Target, the chaperone NapD from Gammaproteobacteria: MAAPTHISSLLVHVRPELLAAVKANLRQLEGLELHQESPQGKLVVVLETEHERHILARIEQINALPGVLNAALVYHELLEAEGDAE

Starting nanobody, numbered sequentially along the chain: QVQLVESGGGLVQAGGSLRLSCAASRRISSFATMAWFRQAPGKEREFVAKIIVALGLTTYGDSVKGRFTISRDKGKNTVYLQMDSLKPEDTAVYYCAARKHISRGLSPEDFDYWGQGTQVTVSS

Co-folded model of the target and the binder:
Amino acid sequence: MAAPTHISSLLVHVRPELLAAVKANLRQLEGLELHQESPQGKLVVVLETEHERHILARIEQINALPGVLNAALVYHELLEAEGDAE
Amino acid sequence: QVQLVESGGGLVQAGGSLRLSCAASRRISSFATMAWFRQAPGKEREFVAKIIVALGLTTYGDSVKGRFTISRDKGKNTVYLQMDSLKPEDTAVYYCAARKHISRGLSPEDFDYWGQGTQVTVSS
């Protein structure tokens, strides 16, 4: 039985002068899409994870990046398993 | 086994509107991303819009931003493309696409499932 995929959105606030560096580091994380950014350093980040605990681990990774002031979970949903639509 | 079927294409005068629909044979909440692409004669297939199905978050190609709106209705198992202020350069075959992952580019090779396409023709 495959675990369901978790889709989450985060609001990430970064130092504006470090925006380019933070973006480069975010792109190295697997299962991450930078959905939206502003020059003021507000980012909307989308995560795809195979387990709920991975969401928290990714938030910790993001919070540890140089230039990140804060990363907070906004919304979380499970994708339906393959074959659910009939 | 996954089928995507587009509808709503047709002939419309410049300045007009059309709404395209993409019906899926599986629940759209089983996909991470659904998208619309288009291909004009003699050109490569071009990204138009995408939606992250679970979150409702949307991204648009520069040439359609402000004129087109992608949306979804999980209950009807359908994704829509509302096209307003149509121009002759919007003339193309429009394709619905889907994938099970969020991380990847916006190129046609980054999508796994495709519909057959529906023709949109905008007359001047």

All structures and binding changes here are computed predictions, not observations.

## Design 1

Do lysine 50 to asparagine and isoleucine 52 to tryptophan make the binder less sticky?

Prediction: Yes, much less, so the starting sequence remains the baseline. In CDR2, Lys50 forms a salt bridge with target Glu33 and Ile52 rests against target Val46. The variant cannot be placed reliably, perhaps through lost charge, added bulk or both.

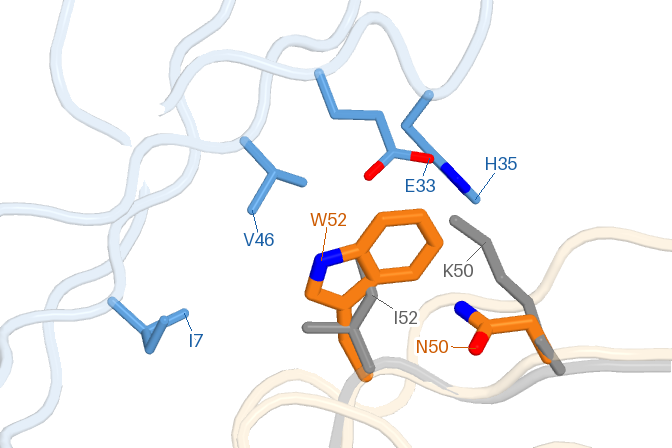
Substitutions Ile52Trp and Lys50Asn near target Ile7, Glu33, His35 and Val46, with old side chains gray, new ones orange and target residues blue. Dashes in these pictures mark polar contacts in a single prediction; the discussion ignores those that don't recur across predictions.

## Design 2

Do isoleucine 102 to glycine and serine 103 to alanine help the binder stick?

Prediction: No, binding worsens. In CDR3, Ile102 lies against target Val46, Leu47 and Glu48, while Ser103 touches target Gly31. The new pose is uncertain, plausibly because glycine removes hydrophobic packing.

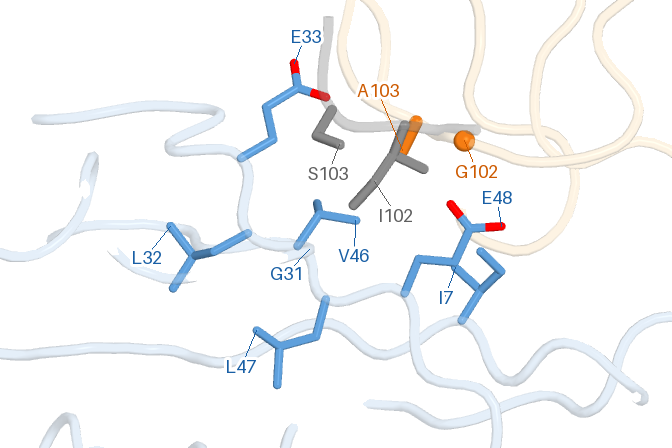
Ile102Gly and Ser103Ala near target Gly31, Val46 and Glu48.

## Design 3

Verdict on arginine 27 to lysine with histidine 101 to arginine?

Prediction: Detrimental. In CDR3, Arg101 replaces a hydrogen bond to target Glu48 with a salt bridge. In CDR1, however, Lys27 only grazes target Glu80, which arginine bridged, and binder Ser30 loses Glu80 too. These losses may outweigh the gain.

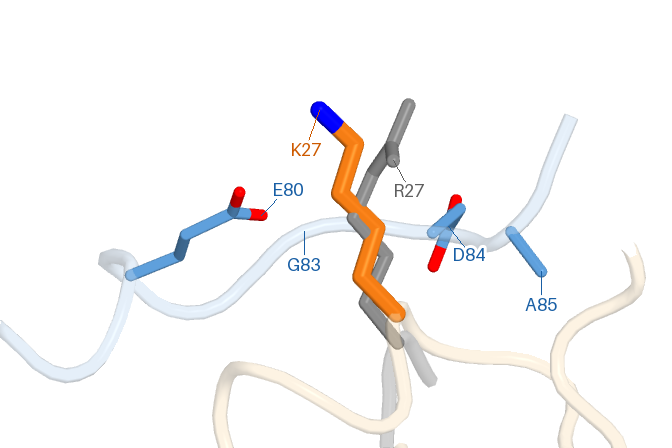
Arg27Lys near target Glu80.

## Design 4

Which binds more tightly, the baseline or a variant with lysine 100 to arginine and arginine 104 to aspartate?

Prediction: The variant, which becomes the baseline. In CDR3, position 100 gives up its salt bridge to target Glu82. Position 104, previously without steady contact, now bridges to target Arg27, touches Glu33 and hydrogen-bonds to the Leu34 backbone. An acid probably complements that arginine better, though neither substitution is tested alone.

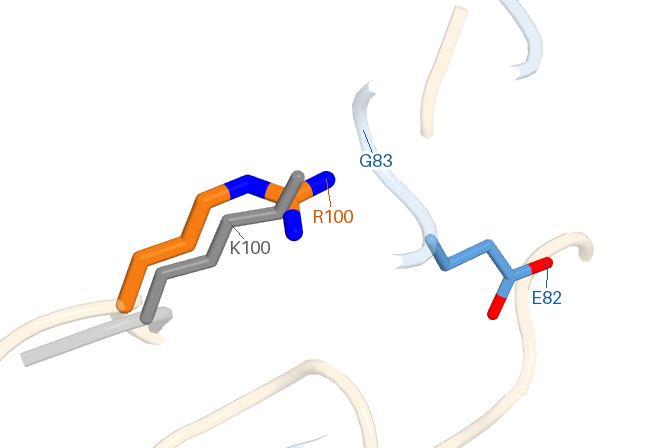
Lys100Arg near target Glu82 and Gly83.

## Design 5

Gain, loss or no change from threonine 59 to tyrosine with serine 107 to glycine?

Prediction: Loss. Position 59 in CDR2 only brushes target His35 either way, and position 107 in CDR3 makes no lasting contact. Contacts even appear elsewhere, so they do not explain the decline.

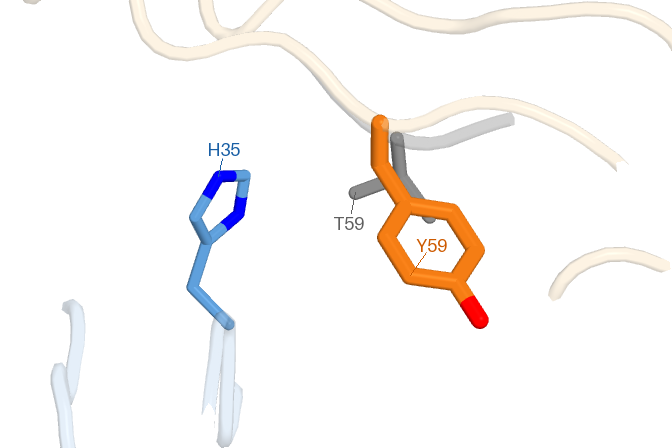
Thr59Tyr near target His35.

## Design 6

Should I expect lysine 50 to tyrosine and aspartate 104 to arginine to leave binding intact, or change it?

Prediction: Change it, much for the worse. No dependable pose emerges. The pair removes the charges that complement target Glu33 and Arg27, a likely cause.

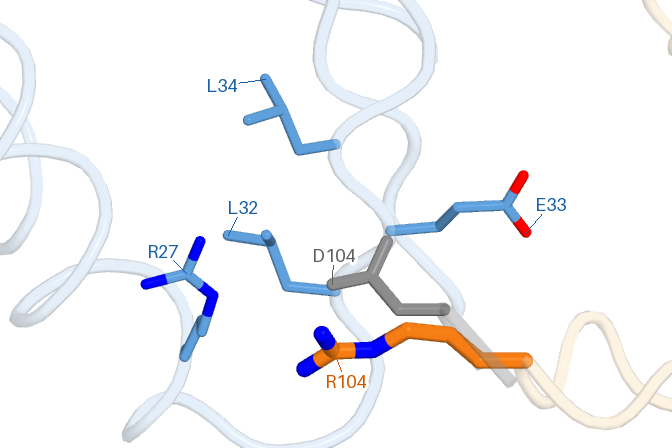
Asp104Arg near target Arg27, Glu33 and Leu34.

## Design 7

With alanine 54 to methionine and leucine 55 to aspartate, is the binder less sticky?

Prediction: Yes, far less. In CDR2, Ala54 sits against target Ile7 and Glu77, and Leu55 against target Ile7, Val46 and Tyr75. The variant finds no clear placement. Burying a charge on this hydrophobic patch is probably costly, and methionine may crowd it.

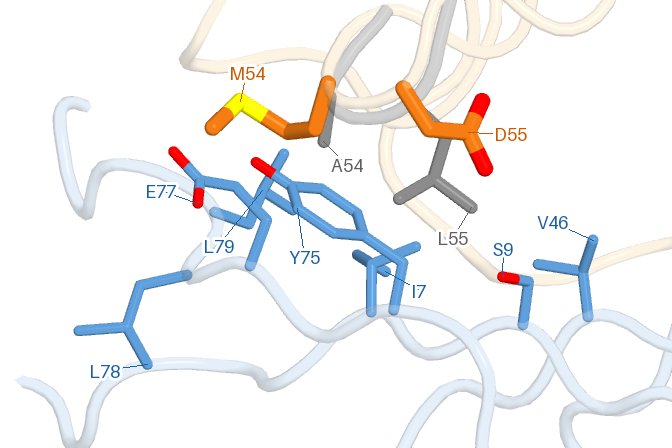
Leu55Asp and Ala54Met, overlaid on the baseline pose, near target Ile7, Val46, Tyr75 and Glu77.

## Design 8

Do leucine 55 to aspartate and isoleucine 102 to leucine improve binding?

Prediction: No, they weaken it sharply, leaving the pose unresolved. Binder Leu55 and Ile102 both cover target Ile7 and Val46. Asp55, shared with the previous design, is the likelier cause, but leucine's different branching could also matter.

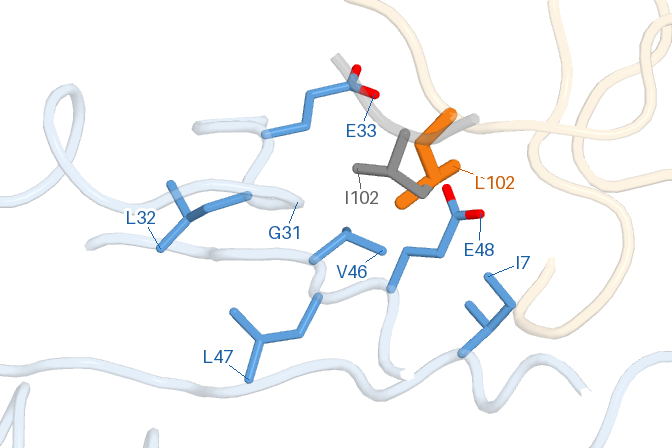
Ile102Leu near target Ile7, Val46 and Glu48.

## Design 9

Verdict on lysine 50 to methionine with isoleucine 52 to proline?

Prediction: Highly detrimental, with no trustworthy pose. Methionine has roughly lysine's reach but no charge for target Glu33. Proline may distort the backbone where isoleucine meets target Val46.

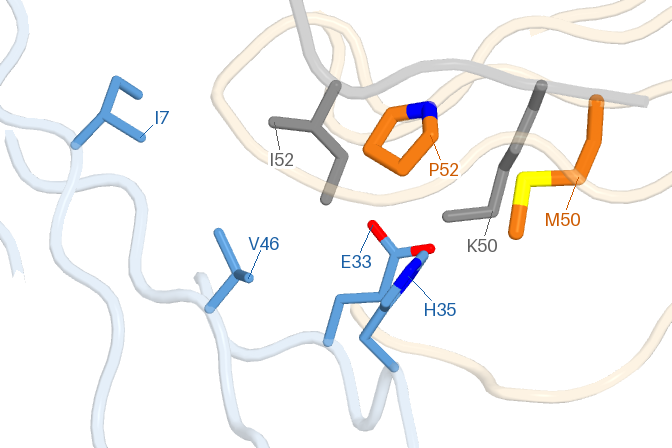
Ile52Pro and Lys50Met near target Glu33 and Val46.

## Design 10

Which binds more tightly, the baseline or a variant with lysine 50 to histidine and isoleucine 52 to histidine?

Prediction: The baseline. His50 hardly reaches target Glu33, although His52 hydrogen-bonds to it and keeps the Val46 contact. Binder Ala54 and Ile102 both lose target Ile7. The new hydrogen bond may only partly replace the salt bridge.

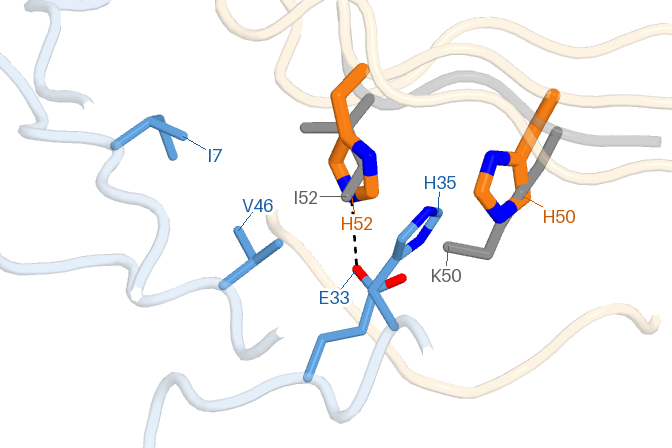
Ile52His and Lys50His near target Ile7, Glu33 and Val46.

## Design 11

Gain, loss or no change from isoleucine 102 to glycine with proline 108 to glutamate?

Prediction: A large loss, and the binder's placement is unclear. Glycine removes the side chain covering target Ile7, Leu32, Glu33 and Val46. Pro108 has no steady target contact but may help shape CDR3.

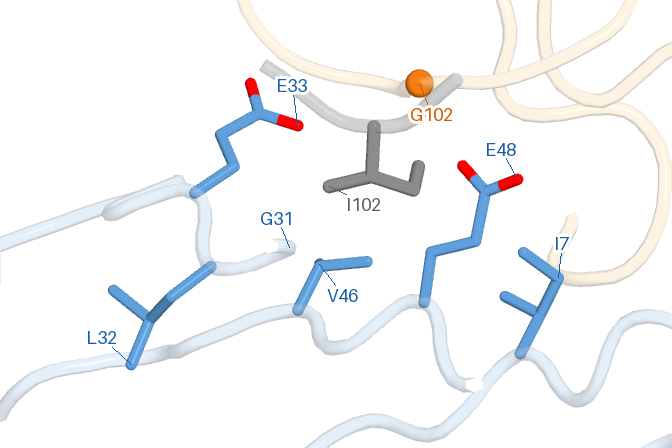
Ile102Gly near target Ile7, Leu32, Glu33 and Val46.

## Design 12

Should serine 30 to tyrosine and isoleucine 102 to tryptophan leave binding intact, or change it?

Prediction: Change it, greatly for the worse. In the baseline, Ser30 hydrogen-bonds to target Glu82 and Ile102 fits against Ile7 and Val46. The variant has no convincing pose, and either ring may be too bulky.

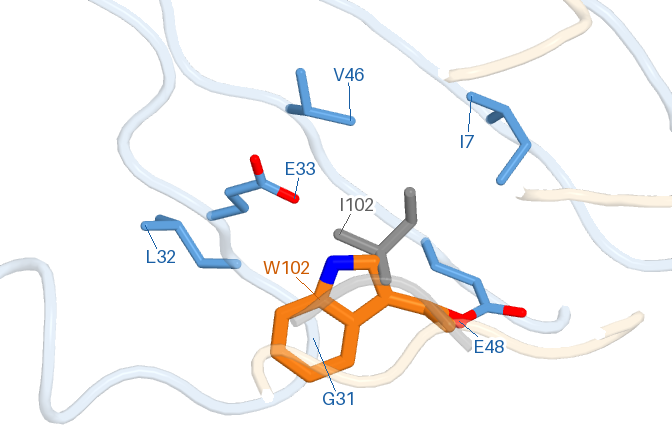
Ile102Trp near target Ile7, Val46 and Glu48.

## Design 13

Do arginine 26 to phenylalanine and aspartate 104 to glutamate make the binder less sticky?

Prediction: No, about equally sticky, and the baseline stays. In CDR1, Phe26 keeps arginine's contact with target Glu82 and adds Gly83 and Asp84. Glu104 preserves the bonds to target Arg27 and the Leu34 backbone, suggesting that either acid serves.

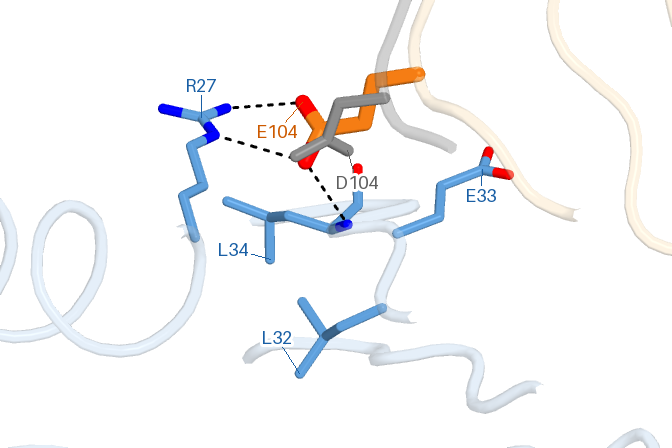
Asp104Glu near target Arg27, Glu33 and Leu34.

## Design 14

Do serine 29 to aspartate and lysine 50 to aspartate help the binder stick?

Prediction: No, binding becomes much worse, with no settled pose. Ser29 in CDR1 hydrogen-bonds to target Glu80, and Lys50 pairs with target Glu33. Both substitutions put an acid opposite an acid, probably causing repulsion.

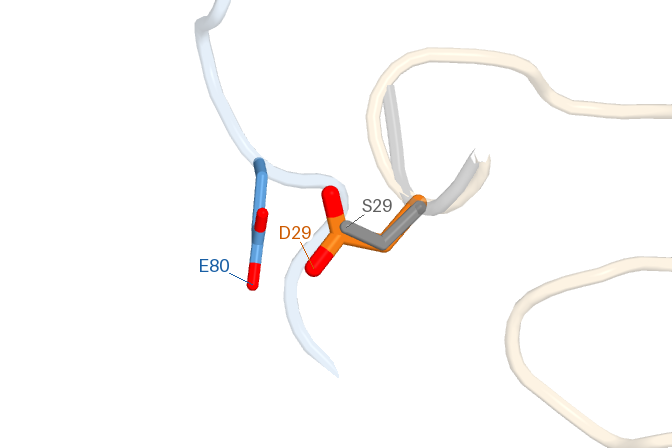
Ser29Asp, overlaid on the baseline pose, near target Glu80.

## Design 15

Verdict on leucine 57 to tyrosine with serine 103 to proline?

Prediction: Strongly beneficial, making this the new baseline. In CDR2, Leu57 touches only target His35, whereas Tyr57 also reaches Val44 and Val46 and hydrogen-bonds to Ser9. Its ring and hydroxyl seem suited to this partly polar surface. Position 103 goes from faint contact to nothing steady, but proline may contribute by stiffening CDR3.

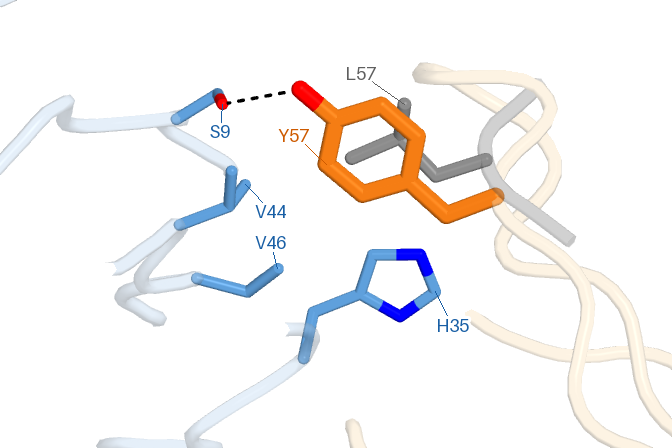
Leu57Tyr near target Ser9, His35, Val44 and Val46.

## Design 16

Which binds more tightly, the baseline or a variant with arginine 26 to glycine and tyrosine 57 to histidine?

Prediction: The baseline, by far. The variant's pose is indeterminate. Histidine is probably too short to span target Ser9, His35, Val44 and Val46 as tyrosine does, and glycine removes the side chain beside target Glu82.

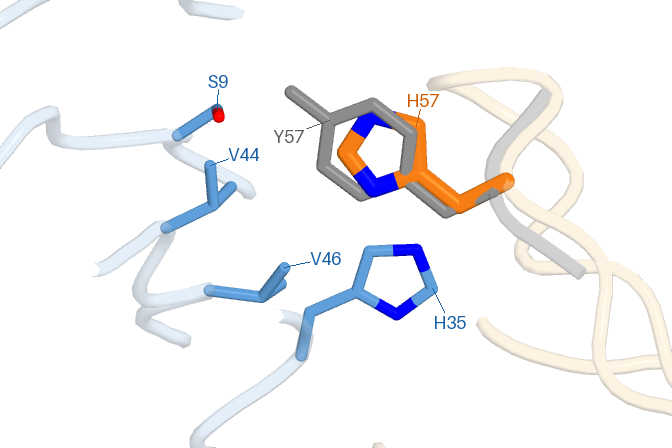
Tyr57His near target Ser9, His35, Val44 and Val46.

## Design 17

Gain, loss or no change from serine 29 to tyrosine with isoleucine 102 to glutamate?

Prediction: A large loss, without a reliable pose. Tyrosine may disturb the backbone hydrogen bond between binder Ser29 and target Glu80. Glu102 brings negative charge to a hydrophobic site flanked by target Glu33 and Glu48, probably a poor match.

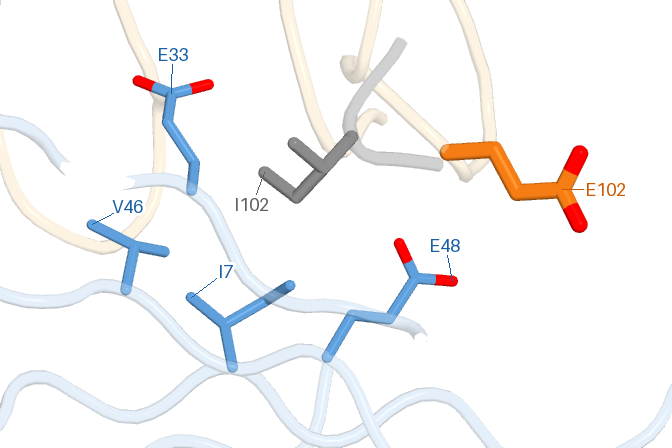
Ile102Glu, overlaid on the baseline pose, near target Ile7, Glu33, Val46 and Glu48.

## What the target wants

Design 15 is the best overall, with a confidently modelled interface and far stronger predicted binding than the start. It carries lysine 100 to arginine, arginine 104 to aspartate, leucine 57 to tyrosine and serine 103 to proline.

Final sequence: QVQLVESGGGLVQAGGSLRLSCAASRRISSFATMAWFRQAPGKEREFVAKIIVALGYTTYGDSVKGRFTISRDKGKNTVYLQMDSLKPEDTAVYYCAARRHIPDGLSPEDFDYWGQGTQVTVSS

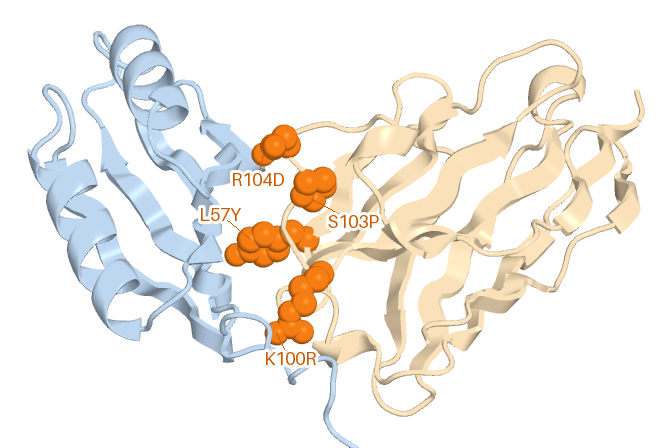
The final complex, target pale blue and binder pale orange, with side chains that differ from the start as orange spheres.

Because substitutions come in pairs, preferences at single positions are inferences. The predictions favor hydrophobic cover for the target's strands around Ile7 and Val46, supplied by binder Ile52, Ala54, Leu55 and Ile102. Binder Tyr57 extends that cover and hydrogen-bonds to target Ser9.

Around this core, they favor positive or hydrogen-bonding partners for the target's glutamates: binder Lys50 for Glu33, His101 for Glu48, Arg27 and a small Ser29 for Glu80, and Arg100 beside Glu82. Position 104 appears to prefer an acid, which pairs with target Arg27 in earlier models, though that bridge is not among the final model's main contacts.

They disfavor acids on the hydrophobic patch or opposite the glutamates, and every tested design that replaces Lys50, Ile52, Leu55 or Ile102 is predicted to bind more weakly.